# An antibody Fv against a DUF465 protein: recognition along a helical face

A glutamate stands out on the helical face of this target, a DUF465 domain-containing protein from Gammaproteobacteria. Set among leucines, it meets both side-chain and backbone groups of the starting antibody. All structures and binding effects described here come from computational prediction, not experiment.

Target sequence: MLGENHLLTTDFPEFKEMIQTLCEQDNQFKQENSRYSLLDKEIRELELSNTPISDDEMHKLKHDRSVLKDALYARLKQMPA

Starting Fv: VH: QVQLVQSGAELKKPGSSVKVSCKASGYTLTYRYINWVKQAPGQGLEWIGRILPGNGNTHYNQDFKDKATLTVDKSTNTAYMELSSLRSEDTAVYYCARQKYGAPDDWGQGTLVTVSS VL: DIQMTQSPSTLSASVGDRVTITCKASENIDEDLSWYQQKPGKAPKLLIYGAFVLQTGVPSRFSGSGSGTDFTLTISSLQPDDFATYYCGQSYSLPFTFGQGTKVEVK

The predicted pose of the binder on its target:
């Protein structure tokens, strides 16, 4: 069973163009978005395993992903419309 | 702070086996893969495989599936790699490394295994 | 298996030089490319992951770029501590594979 993709553009489609613009203009945002995407890939690969990790371990990883996501979202909300 | 401390150098005869340890401190071995990498003298890096300590799940490079066995002892927070049927071409420094953000990021100091008659 | 090819194999440079090392993957690896520094008798040290993300504690003179098959490590102004061997490695698919290395040495 495939895990759901949680890329920033999937979760915030209304910000798709703004995300692209920030990645081109703000190196810190670009690097944090890459960290978020890499962590999401790690989580999805673990969810596809026939021998899954514990719920506590998965919760910890998903919490870390949420922290990255919240920081990225806060930056998007600061962009002029 | 994460540290991986490996066992000391080994001198082995052909046909024997060796078990290299990789002890973690600064975190509990659970949800990050531990990778193992070979570096023969004067050579580059060759990935052996990885183990996920929380569930024991392993992935092996096909070139090493009959050579290396990866295990974890969670009670001692230690990963192990056993090399079987040692031959001279197994002489190398062996590294363990934690995986984070998809890449081996924190490496042990290495363990020299020398195989000679 | 994905082959990683580095160039050059050896590079002679002076302190202050801009140094560029390239790494080519035999097939698309997206941005799942890392750069490592290794000095004699020492373990590899991660510099860059995700093609361009700087590892904590690594000086900002190091940078990475590229996507797909062609990747570059740049040292903007070489320092005495930067004479070492550099490896690229892909983590896109198993088995993970590394380039053959680039030795950066004193001119």
């Amino acid at each position: 069973m495939l895990g759901e993709n949680h890329l920033l553009t999937t979760d915030f489609p209304e910000f798709k163009e703004m995300i692209q613009t920030l990645c081109e203009q703000d190196n810190q945002f670009k690097q944090e978005n890459s960290r978020y995407s890499l962590l999401d890939k790690e989580i999805r690969e673990l969810e596809l395993s026939n021998t899954p990790i514990s719920d506590d371990e998965m919760h910890k990883l998903k919490h870390d992903r949420s922290v990255l996501k919240d920081a990225l979202y806060a930056r998007l909300k600061q962009m002029p419309a | 702070q994460v540290q991986l401390v490996q066992s000391g150098a080994e001198l082995k005869k052909p046909g024997s086996s060796v078990k290299v340890s990789c002890k973690a401190s600064g975190y509990t071995l659970t949800y990050r893969y531990i990778n193992w990498v070979k570096q023969a003298p004067g050579q580059g890096l060759e990935w052996i495989g990885r183990i996920l300590p929380g569930n024991g799940n392993t992935h092996y490079n096909q070139d090493f599936k009959d050579k290396a066995t990866l295990t974890v002892d969670k009670s001692t927070n230690t990963a192990y790699m056993e090399l079987s049927s040692l031959r001279s071409e197994d002489t190398a420094v062996y590294y363990c490394a934690r995986q984070k953000y998809g890449a081996p990021d924190d490496w042990g100091q290495g363990t020299l295994v020398t195989v000679s008659s | 298996d994905i082959q990683m090819t580095q160039s050059p194999s050896t590079l002679s440079a002076s302190v202050g030089d801009r140094v560029t090392i390239t790494c080519k993957a035999s097939e698309n690896i997206d941005e799942d490319l890392s750069w490592y520094q290794q000095k004699p008798g020492k373990a590899p040290k991660l510099l860059i992951y995700g093609a361009f993300v700087l590892q904590t504690g690594v000086p900002s003179r190091f940078s990475g770029s590229g996507s797909g098959t062609d990747f570059t490590l740049t040292i903007s102004s070489l320092q005495p501590d930067d004479f070492a061997t550099y490896y690229c490695g892909q983590s896109y698919s198993l088995p993970f594979t590394f380039g053959q290395g680039t030795k950066v040495e004193v001119k």

Binder residues carry H: or L: for the heavy or light chain, numbered sequentially along each chain rather than by an antibody convention. Target residues have no prefix. The glutamate is E42, initially held by a salt bridge from H:R32 and backbone hydrogen bonds from H:Y101 and H:G102. Each step alters the incumbent, the best design so far, and is judged against it.

## Step 1: Y to R at position L:49

For this variant, predicted affinity declines sharply. The framework tyrosine hydrogen-bonds to R35 and lies against R35 and L38. The variant cannot be placed reliably, so its contacts are unknown and the cause is uncertain.

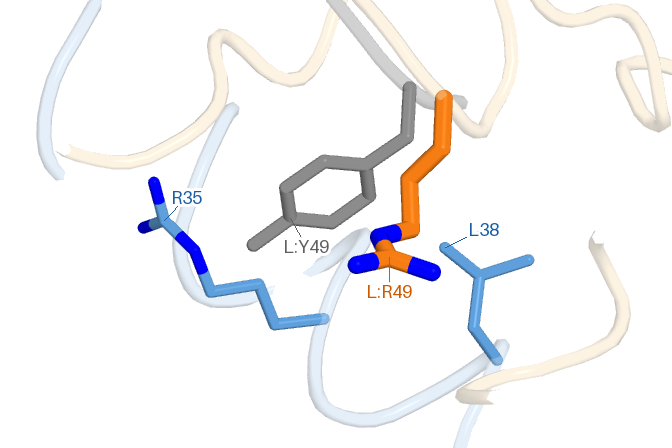
Y to R at L:49 near R35 and L38, with the old side chain gray, the new one orange and target residues blue. Each close-up shows one of several predicted models, with close polar atoms joined by dashes; the text counts only contacts that most of the models share.

## Step 2: N to W at position H:55

The predicted effect of this change on binding is a reduction. The CDR-H2 asparagine rests on T51 and hydrogen-bonds to its backbone. Tryptophan covers T51, P52 and I53 and bonds to the P52 backbone instead. This broader contact with the target loop does not explain the loss.

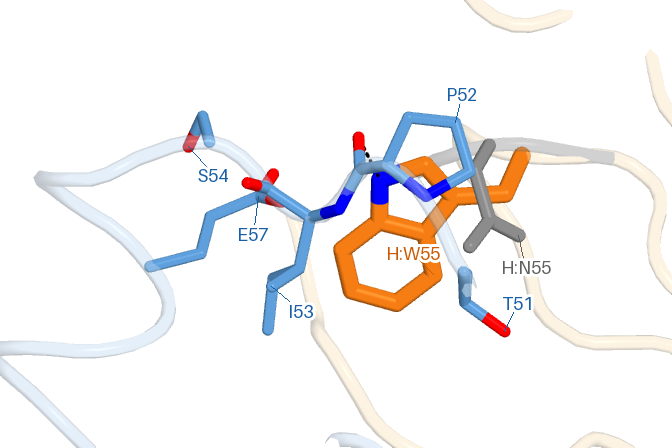
N to W at H:55, with T51, P52 and I53.

## Step 3: Y to D at H:31, G to M at H:102, G to I at L:50, S to L at L:91

When these changes enter the incumbent, modelled binding declines steeply, and no dependable placement emerges. H:Y31 originally lies against E57, K60 and L61, H:G102 bonds to E42, L:G50 grazes S34 and L38, and L:S91 makes no lasting contact. Crowding where the glycines stood is plausible, but no change is isolated.

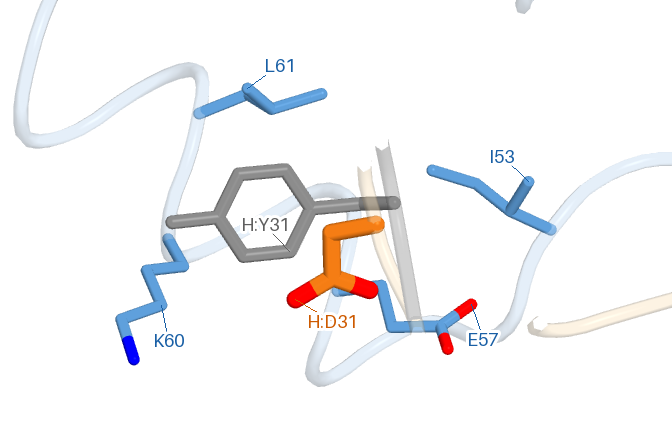
Y to D at H:31, laid onto the earlier design's pose, with I53, E57, K60 and L61.

## Step 4: Y to Q at position L:92

With glutamine in place, predicted binding is about the same as for the incumbent, which is retained. Both side chains only brush K41, suggesting that this CDR-L3 position contributes little.

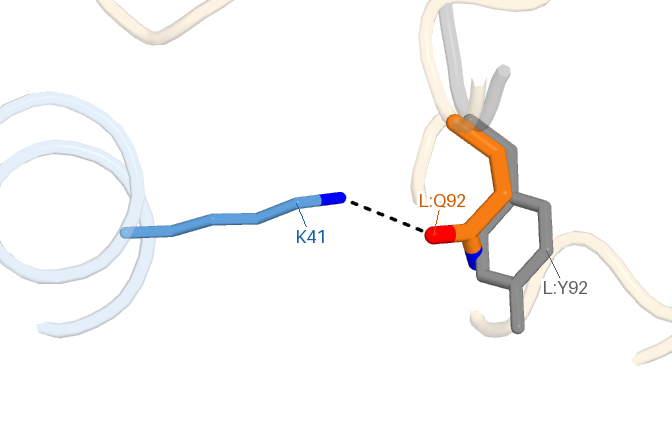
Y to Q at L:92, with K41.

## Step 5: Y to D at H:31, Y to V at H:101, D to L at L:32, S to W at L:91

For this variant, computed affinity declines. H:D31 touches I53 and E57 but gives up K60 and L61, and its negative charge sits close to that of E57. H:V101 keeps L38 and the E42 backbone bond but loses tyrosine's reach to R35 and L39. Leucine at L:32 removes a salt bridge to K41, while L:W91 finds no steady partner. The binder also shifts, so several causes may contribute.

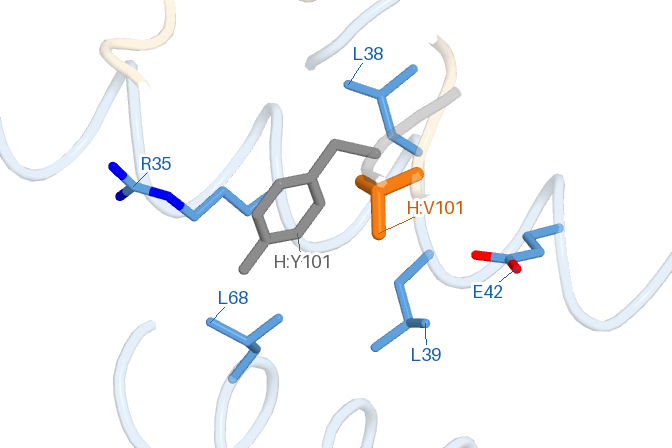
Y to V at H:101, with R35, L38, L39 and E42.

## Step 6: F to N at position L:52

The modelled effect on binding is a reduction. This CDR-L2 phenylalanine lies across K30, Q31 and S34, with a backbone bond to Q31. Asparagine keeps K30 and hydrogen-bonds to S34, while L:L54 picks up a backbone bond to Q31. A small polar group apparently cannot replace the nonpolar cover over this stretch of helix.

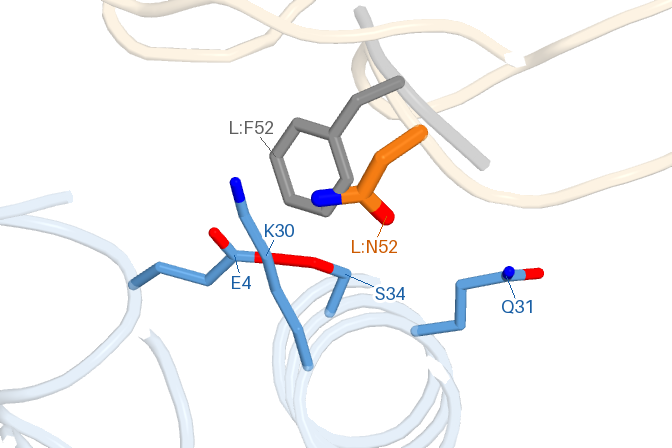
F to N at L:52, with K30, Q31 and S34.

## Step 7: Y to L at position H:101

When leucine is introduced here in CDR-H3, predicted binding improves, and the variant becomes the incumbent. Leucine gives up R35 but retains L38, L39 and the backbone bond to E42, while H:Y31 gains contact with L46. A compact aliphatic group may fit the target's leucines better than a long phenol does.

The contacts of H:T30 with E57 and H:G102 with E42 disappear, as does the stacking of L:Y49 on R35. They also vanish in steps 5 and 6, so their loss alone does not decide the outcome.

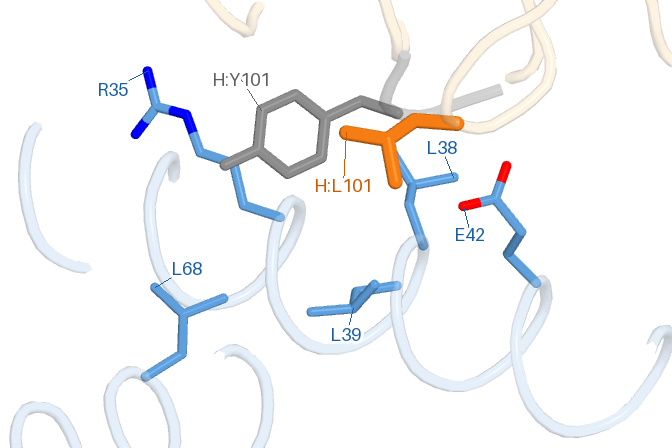
Y to L at H:101, with R35, L38, L39 and E42.

## Step 8: Y to Q at position L:49

With this change in place, binding is predicted to be weaker than for the incumbent. Tyrosine bonds to R35 and rests on L38, whereas glutamine makes no persistent contact. Its shorter side chain probably fails to reach the helix.

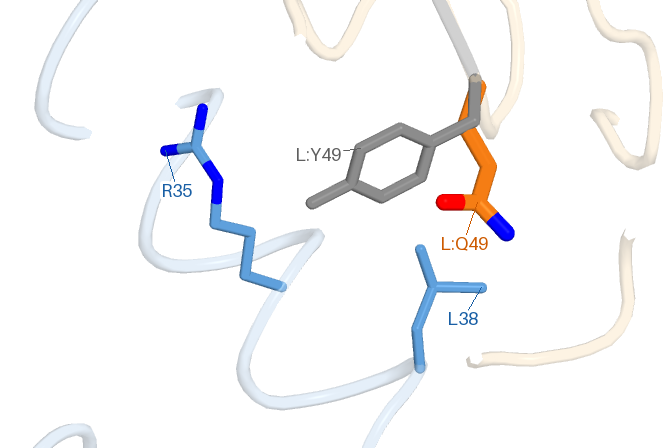
Y to Q at L:49, with R35 and L38.

## Step 9: G to V at H:54, K to H at H:100, V to H at L:53, L to D at L:54

For this variant, predicted affinity falls markedly. The heavy-chain positions remain marginal, near the T51–P52 loop and E42 respectively. Where L:V53 simply touches Q31 and R35, histidine hydrogen-bonds to both and to S34. However, L:54 loses its backbone bond to R35, L:52 loses its bond to Q31, and the binder moves. Even with a new salt bridge from H:R50 to E45, the added polar contacts appear not to compensate.

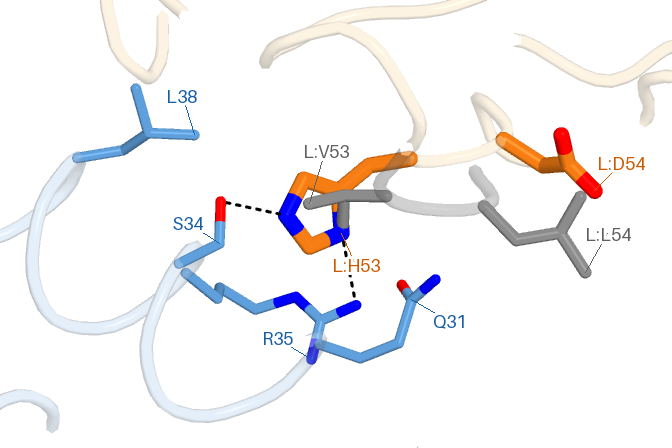
V to H at L:53 and L to D at L:54, with Q31, S34, R35 and L38.

## Step 10: Y to N at position H:31

The computed effect on binding is a reduction. In the incumbent, this CDR-H1 ring spans L46, I53, E57 and L61. Asparagine reaches only I53 and E57, although H:L52 moves from T51 onto L46. This largely hydrophobic patch seems to need a bigger, less polar partner.

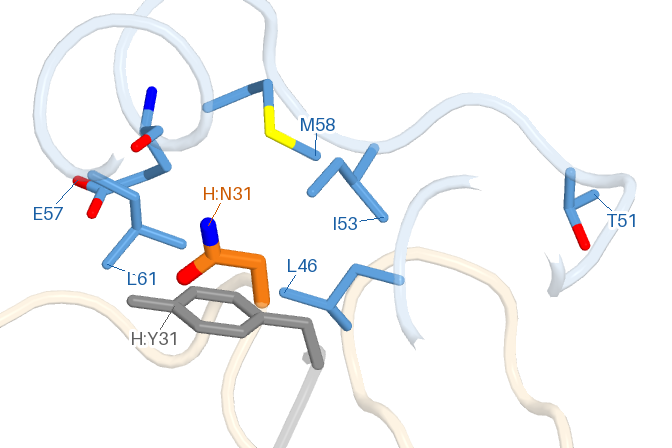
Y to N at H:31, with L46, I53, E57 and L61.

## Step 11: Y to F at H:31, Y to K at L:49, F to L at L:52, V to L at L:53

When these changes are introduced, modelled binding improves, and all pass into the new incumbent. H:F31 keeps tyrosine's contacts without the hydroxyl, and L:L52 preserves those of phenylalanine. L:L53 adds L38 to Q31 and R35, and H:L101 now also leans against E42. L:K49 loses the R35 hydrogen bond but still touches L38.

Better nonpolar fit is a reasonable inference, though no single change can take the credit. Lysine's presence also cautions against blaming positive charge alone for step 1.

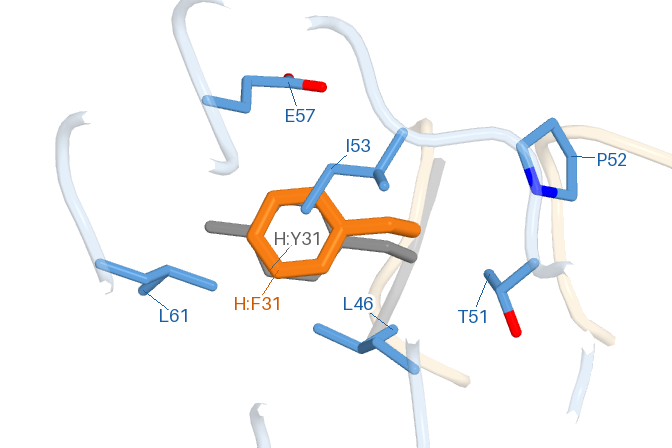
Y to F at H:31, with L46, I53, E57 and L61.

## Step 12: L to Y at H:52, N to Q at H:55, L to V at H:101, L to A at L:54

With these changes in place, predicted binding is far weaker than for the incumbent. The original residues touch T51 (H:52), P52 (H:55), and L38, L39 and E42 (H:101), or bond through the backbone to Q31 (L:54). The variant has no trustworthy placement, so which contacts fail is unknown.

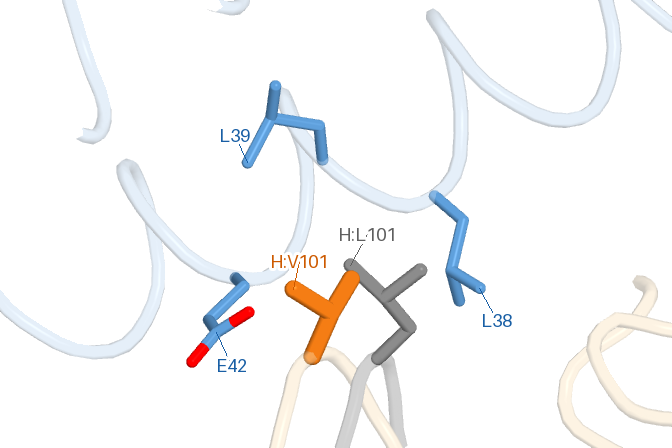
L to V at H:101, with L38, L39 and E42.

## Step 13: L to M at position L:53

For the methionine variant, expected affinity declines. It keeps R35 and L38 but trades Q31 for S34. Both side chains are hydrophobic, so leucine's branched shape may fit better than a flexible, unbranched one.

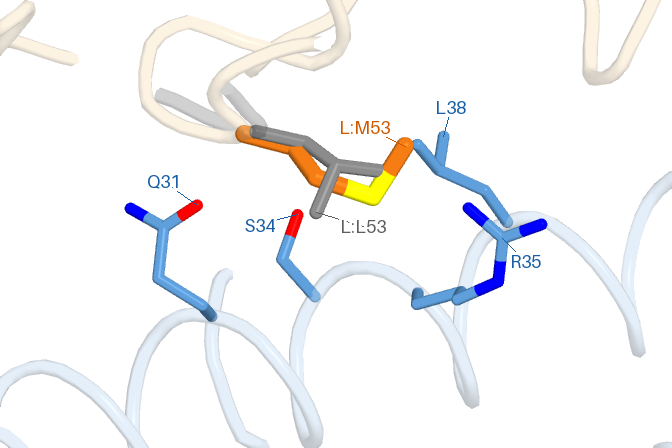
L to M at L:53, with Q31, S34, R35 and L38.

## Step 14: K to R at H:100, L to F at H:101, L to F at L:52, L to Q at L:53

The predicted effect on binding is a large reduction. H:K100 only skims E42, but the replaced leucines cover the helix from K30 to E42. The variant's position is too uncertain to assign a cause, and phenylalanine at L:52 is tolerated in earlier incumbents.

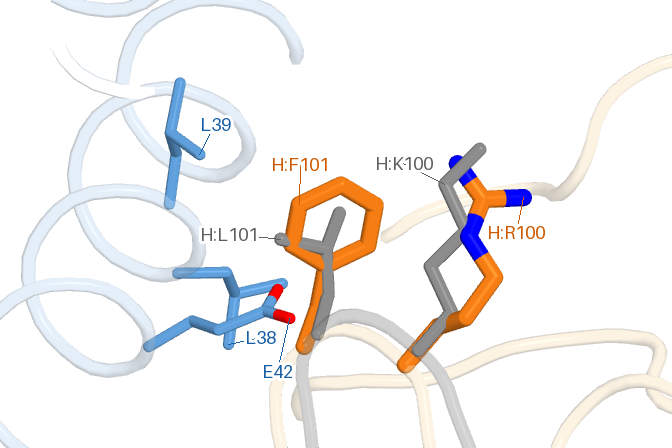
L to F at H:101 and K to R at H:100, with L38, L39 and E42.

## Step 15: L to G at position H:52

When glycine is introduced, computed binding declines. Leucine's contact with T51 goes, H:F31 loses L46 and L61, and H:T30 loses a hydrogen bond to E57. New contacts, including a salt bridge from H:R32 to E57, do not make up the difference. The leucine may help hold CDR-H1 over its hydrophobic patch.

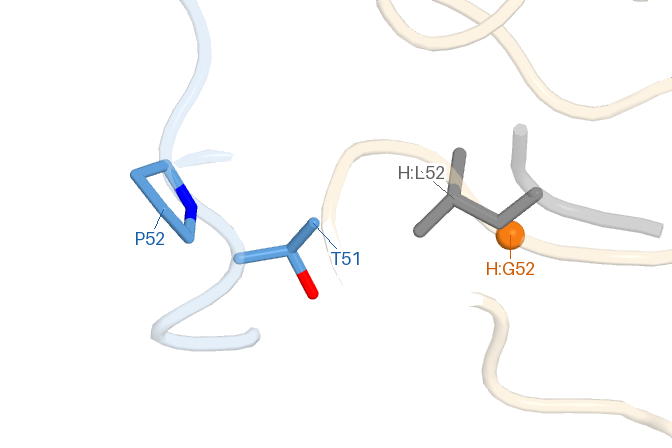
L to G at H:52, with T51 and P52.

## Step 16: K to L at H:100, L to M at H:101, D to Q at L:32, L to M at L:52

With these changes in place, modelled binding is much weaker than for the incumbent. H:100 stays marginal, and H:M101 gains R35 but keeps only the backbone bond to E42. L:Q32 touches K41 without a salt bridge, L:M52 loses S34 and the Q31 backbone bond, and H:F31 leaves L46. These losses plausibly outweigh gains such as an H:R50 salt bridge to E45, though their shares cannot be separated.

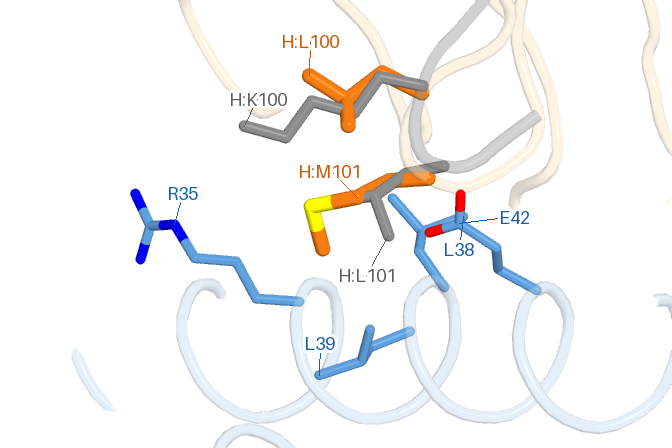
L to M at H:101 and K to L at H:100, with R35, L38, L39 and E42.

## What the target asks of a binder

The best design combines the changes of steps 7 and 11. It is predicted to bind better than the starting Fv, with moderate confidence in its interface.

Final Fv: VH: QVQLVQSGAELKKPGSSVKVSCKASGYTLTFRYINWVKQAPGQGLEWIGRILPGNGNTHYNQDFKDKATLTVDKSTNTAYMELSSLRSEDTAVYYCARQKLGAPDDWGQGTLVTVSS VL: DIQMTQSPSTLSASVGDRVTITCKASENIDEDLSWYQQKPGKAPKLLIKGALLLQTGVPSRFSGSGSGTDFTLTISSLQPDDFATYYCGQSYSLPFTFGQGTKVEVK

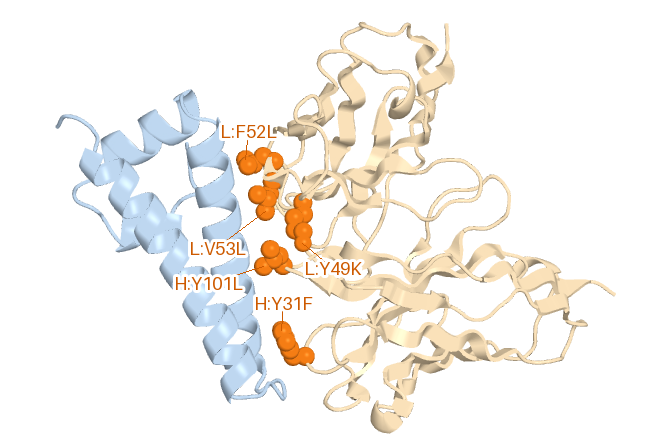
The final complex, with the target pale blue, the binder pale orange and side chains that differ from the start as orange spheres.

The predictions favor well-fitted nonpolar side chains: leucine at H:101 against L38 and L39, an aromatic ring at H:31 over L46, I53 and L61, and leucine at H:52 beside T51. Along the K30–L38 stretch, they favor leucine or phenylalanine at L:52, leucine at L:53, and a residue at L:49 that reaches L38.

Every incumbent also keeps the residues that supply the main polar anchors, H:R32 for E42 and L:D32 for K41, though neither is tested alone. The backbone of H:101 bonds to E42 in the best design as it does at the start.

The predictions argue against small polar residues at H:31 or L:52, arginine or glutamine at L:49, methionine at L:53, glycine at H:52 and tryptophan at H:55. Extra hydrogen bonds or wider contact do not by themselves bring stronger predicted binding.